The starting design was a helical minibinder of 93 residues, modelled against the loops and strands of a DUF167 family protein from Sulfurimonas sp. All structures and effects here came from comparing computed models of the interface, not from measurement.

Target sequence: MRARDLAHLFYEWEGDVLVVNILGTPAAKRDVIGKVKGNQLKVSVKAQPQNGKATDYMVVFLAKELGVSTSAIEVVYGRESIHKQLRIKAPKKLPDNIEFE

Starting design: SKEAEKFAQSEDYAVLFNLLKAMAAKAEGKKKAALLKFLKENMGDMFDEDDLDEDNDEAIAFGLKVLSLPSVQNYIKDKPELKAILKDFLKAQ

Computed backbone of the complex, before any changes:
């Protein structure tokens, strides 16, 4: 049996670590945490993509929104891809579509 | 191709995609229909007509910058419909 698919959830908790799947849009009009699309949370940032710089910018943006330092956020994969996964340790604030565990 | 599939996961593709959406939002008539057809056929589930925004000058500016990149040029070289649409748009700038 393949372990698919409860993949309708775009996030999960591993202890106090939030693991979230991101659909990233660089060079956007605004920095925004958007809607869920499939199994991913859409996140847009104004930064242009260059050698992972849009992803680094997104980490800074999300750190502010979630009330953590940038060191609390790990890019698990997708630094240079629109499909990303982040691990965020002990976020103090959450967007409306994510609940504390 | 494998190269095209890999490019479609890249952030440069997302910037090109944002350009094409901004162009579609501003276009009328046959040009708009052609852009929407291309977006639907090539973007799949990632394309949502509700996301069209006529006031996305930043998407245009960023998109014009990435058009010269080798990865973007390689992607568009075998897509004559896309090349024609972009050529017409650039002439209007």

Binder Gln9 hydrogen-bonded to target Ser81, Ile82 and His83, largely through its own backbone. On the binder's second helix, Glu11 lay against target Pro26, Pro49, Glu80 and Ser81 and formed a salt bridge with Lys84. Binder Ala14 and Val15 rested on those prolines, and Asn18 hydrogen-bonded to the backbone of Pro26. Further along, binder Asp48, Asp51 and Asp53 paired with target Lys37, Lys42 and Lys29 respectively, while binder Phe62 leaned on target Ala27 and Gln48. This design was the first reference, meaning the running best on which each trial was built and against which it was judged.

The first trial was p.Gln9Phe/p.Asn18Trp, and its predicted engagement with the target faded. The variant could not be placed reliably, so its new contacts were unknown. Both substitutions exchanged a hydrogen-bonding amide for a bulky ring, which plausibly cost the bonds to target His83 and the Pro26 backbone.

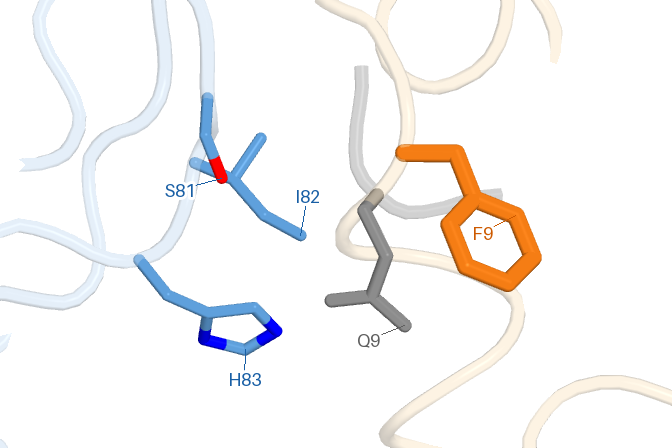
Close-up of p.Gln9Phe laid onto the earlier pose, with the old side chain gray, the new one orange, and target Ser81, Ile82 and His83 blue. Only one of the repeated predictions is pictured each time, with dashes for its possible hydrogen bonds; the discussion ignores those that don't recur across predictions.

In this binder, p.Glu11Asp/p.Lys65Arg left predicted binding about the same. The shorter Asp11 still met target Pro26 and Pro49 but no longer reached Glu80, Ser81 or Lys84. Arg65, on the binder's fifth helix, grazed target Gln48, where lysine had made no lasting contact. The bridge from binder Asp53 to target Lys29 also disappeared, suggesting that neither lost salt bridge was essential. The reference did not change.

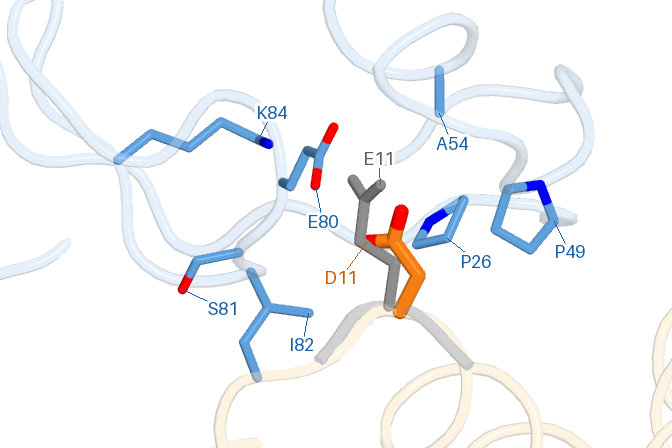
Close-up of p.Glu11Asp with target Pro26, Pro49, Glu80, Ser81 and Lys84.

For p.Asp45Glu/p.Glu58Ala, the computed effect was favorable for binding. In a binder loop, Asp45 had lacked a regular partner, whereas the longer Glu45 just reached target Leu23, Lys37 and His83. Ala58, on the fifth helix, gave up glutamate's faint contact with target Ala28 and Lys29. Extra reach or alanine's preference for helices may have helped, but such light contacts explained little. Both substitutions entered the reference.

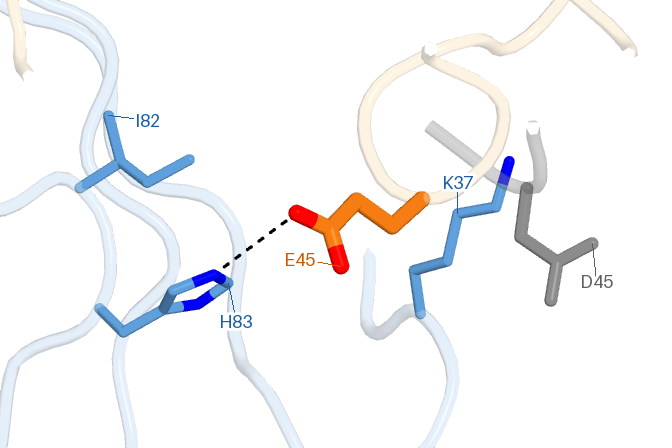
Close-up of p.Asp45Glu with target Lys37, Ile82 and His83.

The p.Glu11Phe/p.Asp53Gly variant's modelled engagement fell sharply, and it was discarded. Binder Glu11 and Asp53 had paired with target Lys84 and Lys29, and no dependable pose emerged without them. Since both bridges had been lost earlier at no evident cost, likelier causes were a ring crowding the target prolines or glycine loosening the binder's fourth helix.

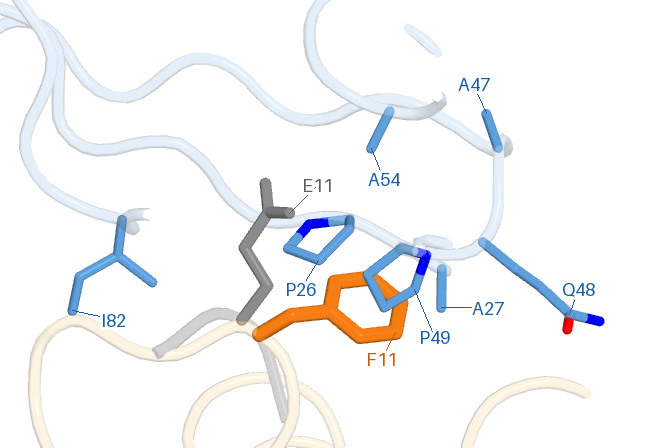
Close-up of p.Glu11Phe laid onto the earlier pose, with target Pro26, Ala27, Gln48, Pro49 and Ile82.

On the same reference, p.Phe47Gln/p.Asp53Gln greatly reduced predicted binding and was dropped. Binder loop residue Phe47 had made a backbone hydrogen bond to target Lys37, and Asp53 had bridged to target Lys29, but the variant's placement was uncertain. Glutamine could offer the same backbone bond, so the ring may have mattered for supporting the loop, although the change at 53 could equally have been responsible.

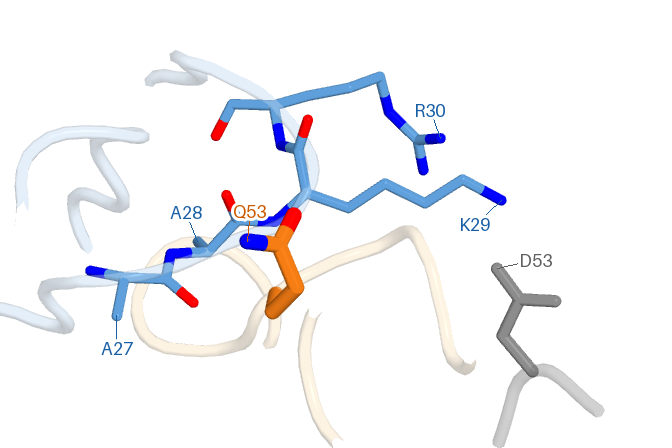
Close-up of p.Asp53Gln laid onto the earlier pose, with target Ala27, Ala28, Lys29 and Arg30.

For p.Ala14Glu/p.Phe47Asp, the expected effect on binding was strongly unfavorable, and the reference stood. No trustworthy pose was obtained. Binder Ala14 had fitted against target Pro26, where a long, charged side chain would probably be hard to accommodate. The Phe47 ring was also gone again from the loop beside target Lys37, so the blame could not be divided.

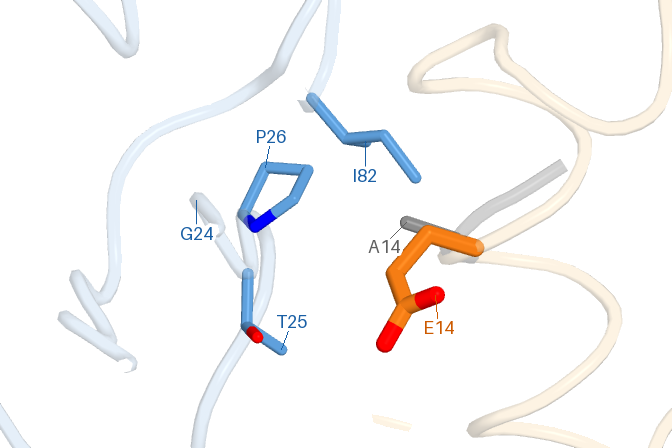
Close-up of p.Ala14Glu with target Gly24, Thr25, Pro26 and Ile82.

With p.Asp12Leu/p.Ala14Lys, predicted engagement weakened severely, and neither substitution was kept. Binder Asp12 had only brushed target Pro49, while Ala14 had sat directly on Pro26. The variant had no reliable pose to inspect. Both charges had now fared badly at position 14, hinting at a lack of room, though neither was tested alone.

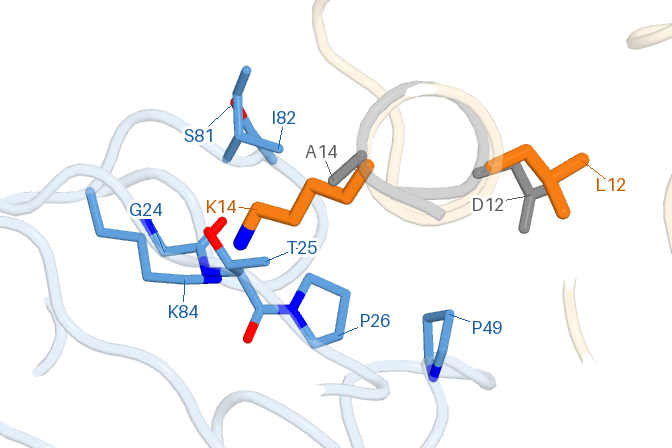
Close-up of p.Asp12Leu/p.Ala14Lys laid onto the earlier pose, with target Thr25, Pro26, Pro49 and Ile82.

On its own, p.Ser10Glu reduced modelled binding. Ser10, in the loop between the binder's first two helices, had skimmed target Glu80 and Ile82. Glutamate gained a hydrogen bond to target Ser81, and binder Glu11 and Val15 picked up contacts with target Ile82 and Ala27. However, binder Gln9 lost its backbone bonds to Ser81 and Ile82, as did binder Gly44 to target Lys37. The new contacts apparently did not repay the lost backbone pairing, and serine stayed.

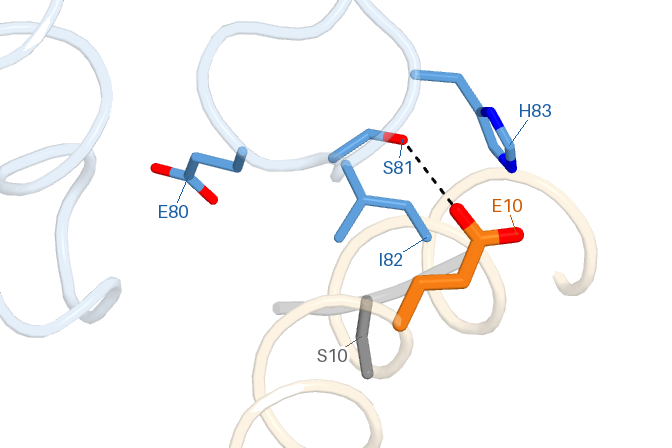
Close-up of p.Ser10Glu with target Glu80, Ser81, Ile82 and His83.

The effect of p.Asn56Asp/p.Phe62Met was computed to be favorable for binding, and the pair joined the reference. The contacts did not show why. Binder loop residue 56 touched target Lys29 more lightly than before, Met62 kept target Gln48 but lost Ala27, and binder Glu11 came away from target Ser81. One possibility was that the new negative charge attracted Lys29 without needing close contact.

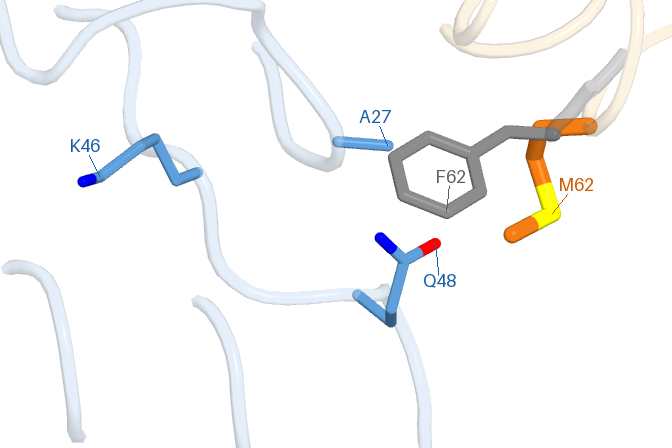
Close-up of p.Phe62Met with target Ala27, Lys46 and Gln48.

The p.Asp51Trp/p.Asp56Trp variant's engagement was predicted to drop steeply, and it was set aside. In the reference, binder Asp51 had no persistent partner and Asp56 only grazed target Lys29, yet the variant could not be positioned with confidence. Replacing two acids with large rings may have weakened attraction to this lysine-rich surface or distorted the binder locally.

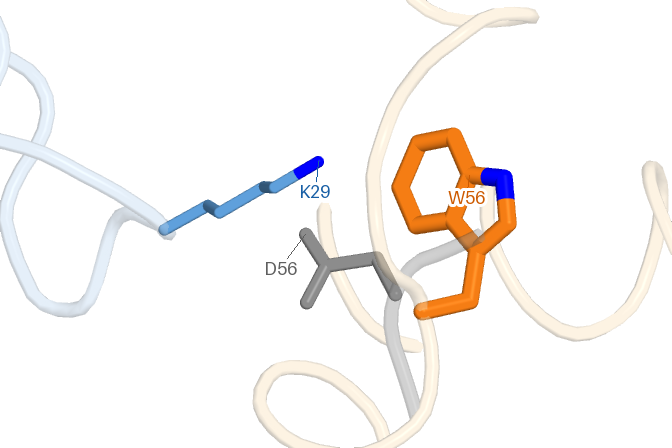
Close-up of p.Asp56Trp with target Lys29.

In this binder, p.Asp56Gly/p.Met62Phe lowered predicted binding and was not retained. Restoring Phe62 recovered contact with target Ala27 alongside Gln48, while Gly56 lost the light touch on target Lys29. Because the design slipped despite fuller packing at 62, suspicion fell on position 56, through lost charge or a floppier loop.

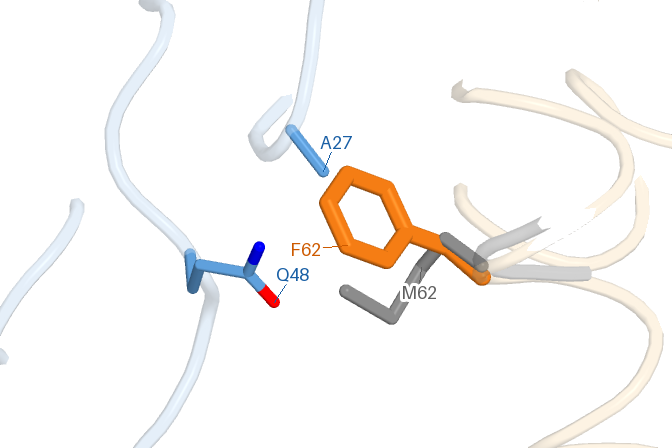
Close-up of p.Met62Phe with target Ala27 and Gln48.

For p.Asp55Thr/p.Ala59Ser, the modelled effect on binding was favorable. Binder loop residue Thr55 brushed target Lys29 much as aspartate had, and Ser59 on the fifth helix newly grazed target Ala27. More happened elsewhere. Target Lys37 exchanged a backbone bond from binder Gly44 for one from Met46 and gained a salt bridge with Asp51. Bonds from binder Glu45 to target His83 and from Met46 to target Lys42 disappeared, and binder Lys21 came near the like-charged Lys42. The benefit may therefore have come from a resettling of the interface. Both substitutions were carried forward.

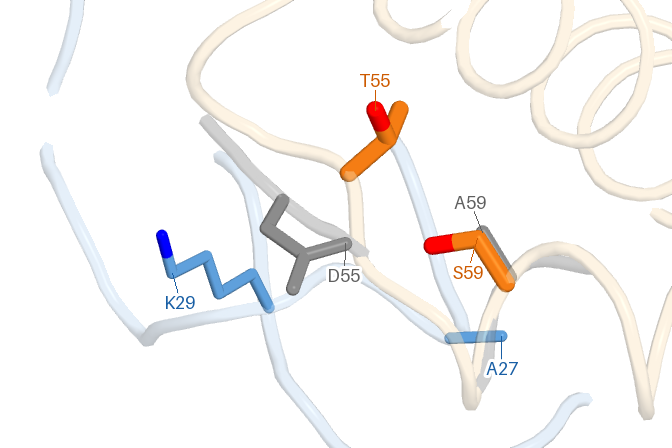
Close-up of p.Asp55Thr/p.Ala59Ser with target Ala27 and Lys29, the old binder laid onto the new pose.

The p.Met62Tyr variant's predicted engagement intensified, making it the reference. Methionine had rested on target Gln48 alone, whereas tyrosine spanned target Ala27, Gln48 and Pro49. As a lone substitution it could take the credit, probably because a broad aromatic ring covered these loops better, and such rings commonly sit well against proline.

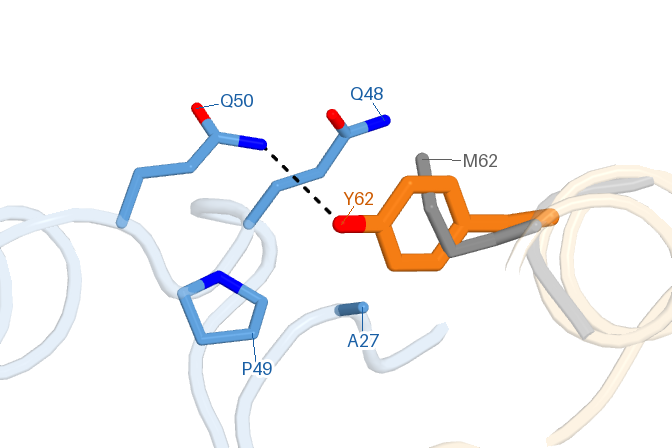
Close-up of p.Met62Tyr with target Ala27, Gln48, Pro49 and Gln50.

On that background, p.Val15Thr/p.Glu54Phe cut computed binding drastically and was rejected. Binder Thr15 still lay on target Pro49. On the fourth helix, Phe54 kept the backbone bond to target Lys29 and met Val32, but forfeited glutamate's salt bridge to target Lys42 and hydrogen bond to Ser44. Binder Met46 also left target Leu23. New links from binder Asp48 to Lys42 and from Ser59 to the target Ala27 backbone did not compensate. Losing the polar anchor at 54 seemed the likeliest cause, though a more polar residue at 15 may have contributed.

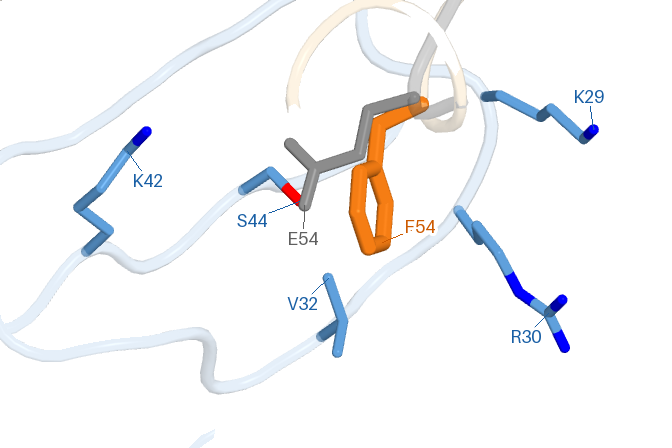
Close-up of p.Glu54Phe with target Lys29, Arg30, Val32, Lys42 and Ser44.

The predicted effect of p.Gln9Lys/p.Ala14Gly was highly unfavorable for binding, so the reference held. Binder Lys9 preserved the backbone bonds and still lay against target His83, but lost the hydrogen bond to it. Gly14 scarcely reached target Pro26, binder Glu11 left that proline, and Asn18 moved its bond to the target Ala27 backbone. Binder Met46 also lost its bond to target Lys37. Despite gains such as binder Tyr13 meeting target Ile82, removing alanine's methyl group may have unseated the second helix, with the change at 9 possibly adding to the cost.

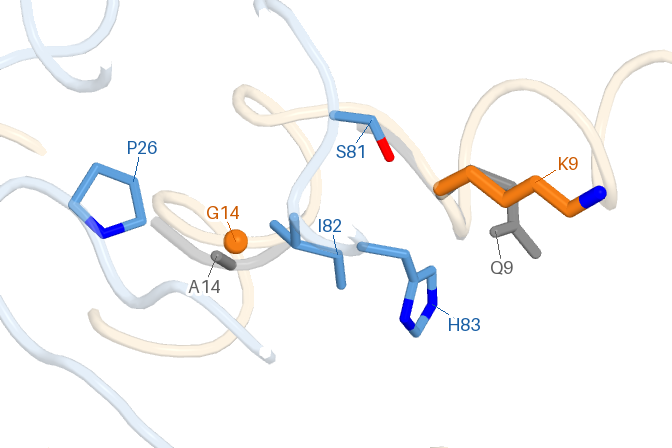
Close-up of p.Gln9Lys/p.Ala14Gly with target Pro26, Ser81, Ile82 and His83.

With p.Ala27Ser/p.Tyr62Phe, expected engagement remained about steady, and the reference was unchanged. The binder's own residue 27, in a loop, had no regular target contact in either form. Phe62 held target Ala27 and Gln48 but lost Pro49, suggesting that the ring mattered more than tyrosine's hydroxyl or its extra reach.

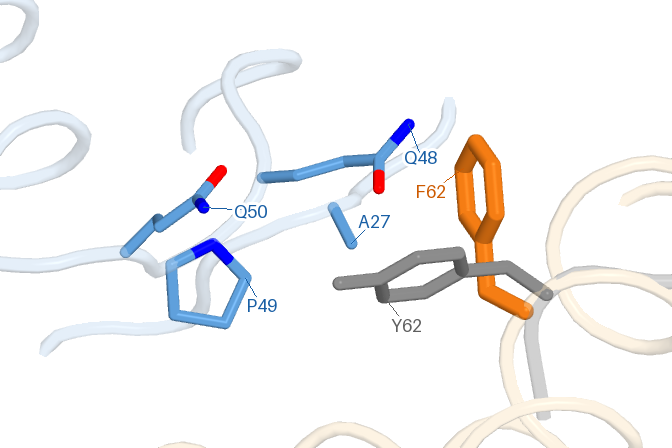
Close-up of p.Tyr62Phe with target Ala27, Gln48, Pro49 and Gln50.

The best design overall carried p.Asp45Glu/p.Asp55Thr/p.Asn56Asp/p.Glu58Ala/p.Ala59Ser/p.Phe62Tyr. Its predicted binding was far better than that of the start, and its interface was modelled with confidence.

Final design: SKEAEKFAQSEDYAVLFNLLKAMAAKAEGKKKAALLKFLKENMGEMFDEDDLDETDDASIAYGLKVLSLPSVQNYIKDKPELKAILKDFLKAQ

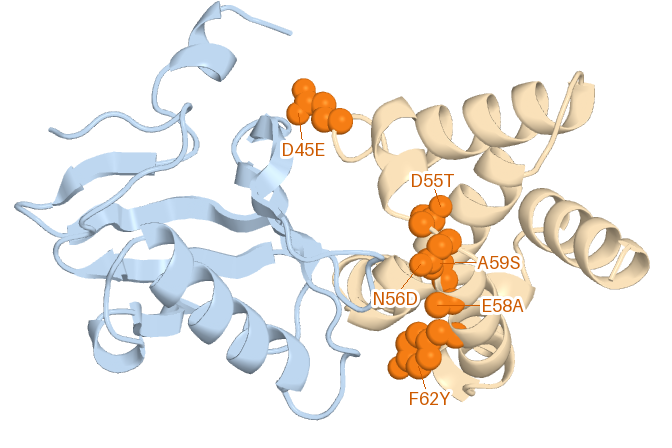
The whole final complex, with the target pale blue, the binder pale orange and the side chains that differ from the start as orange spheres.

Taken together, the predictions favored a binder that fitted closely around target Pro26 and Pro49. That meant a small alanine at binder position 14, valine at 15, an acid of either length at 11, and Asn18 bonded to the Pro26 backbone. Beside these, binder Gln9 held target Ser81 through His83, with serine preferred over glutamate at position 10. An aromatic ring at 62, tyrosine or apparently phenylalanine, covered target Ala27 and Gln48.

They also favored an acidic stretch facing the target's lysines. Binder Glu54 met Lys42 and Ser44, Asp48 and Asp51 met Lys37, Asp51 also reached Lys42, Asp50 paired with Lys35, and Asp56 lay against Lys29. Backbone bonds from binder Met46, Asp53 and Glu54 accompanied these charge pairs. The changes to avoid, mostly inferred from paired substitutions, were long charged residues or glycine at 14, large rings in place of the polar residues at 9, 11, 18, 51, 54 and 56, polar replacements for Phe47, glycine at 53 or 56, and new side-chain contacts gained at the expense of the backbone pairing at Gln9.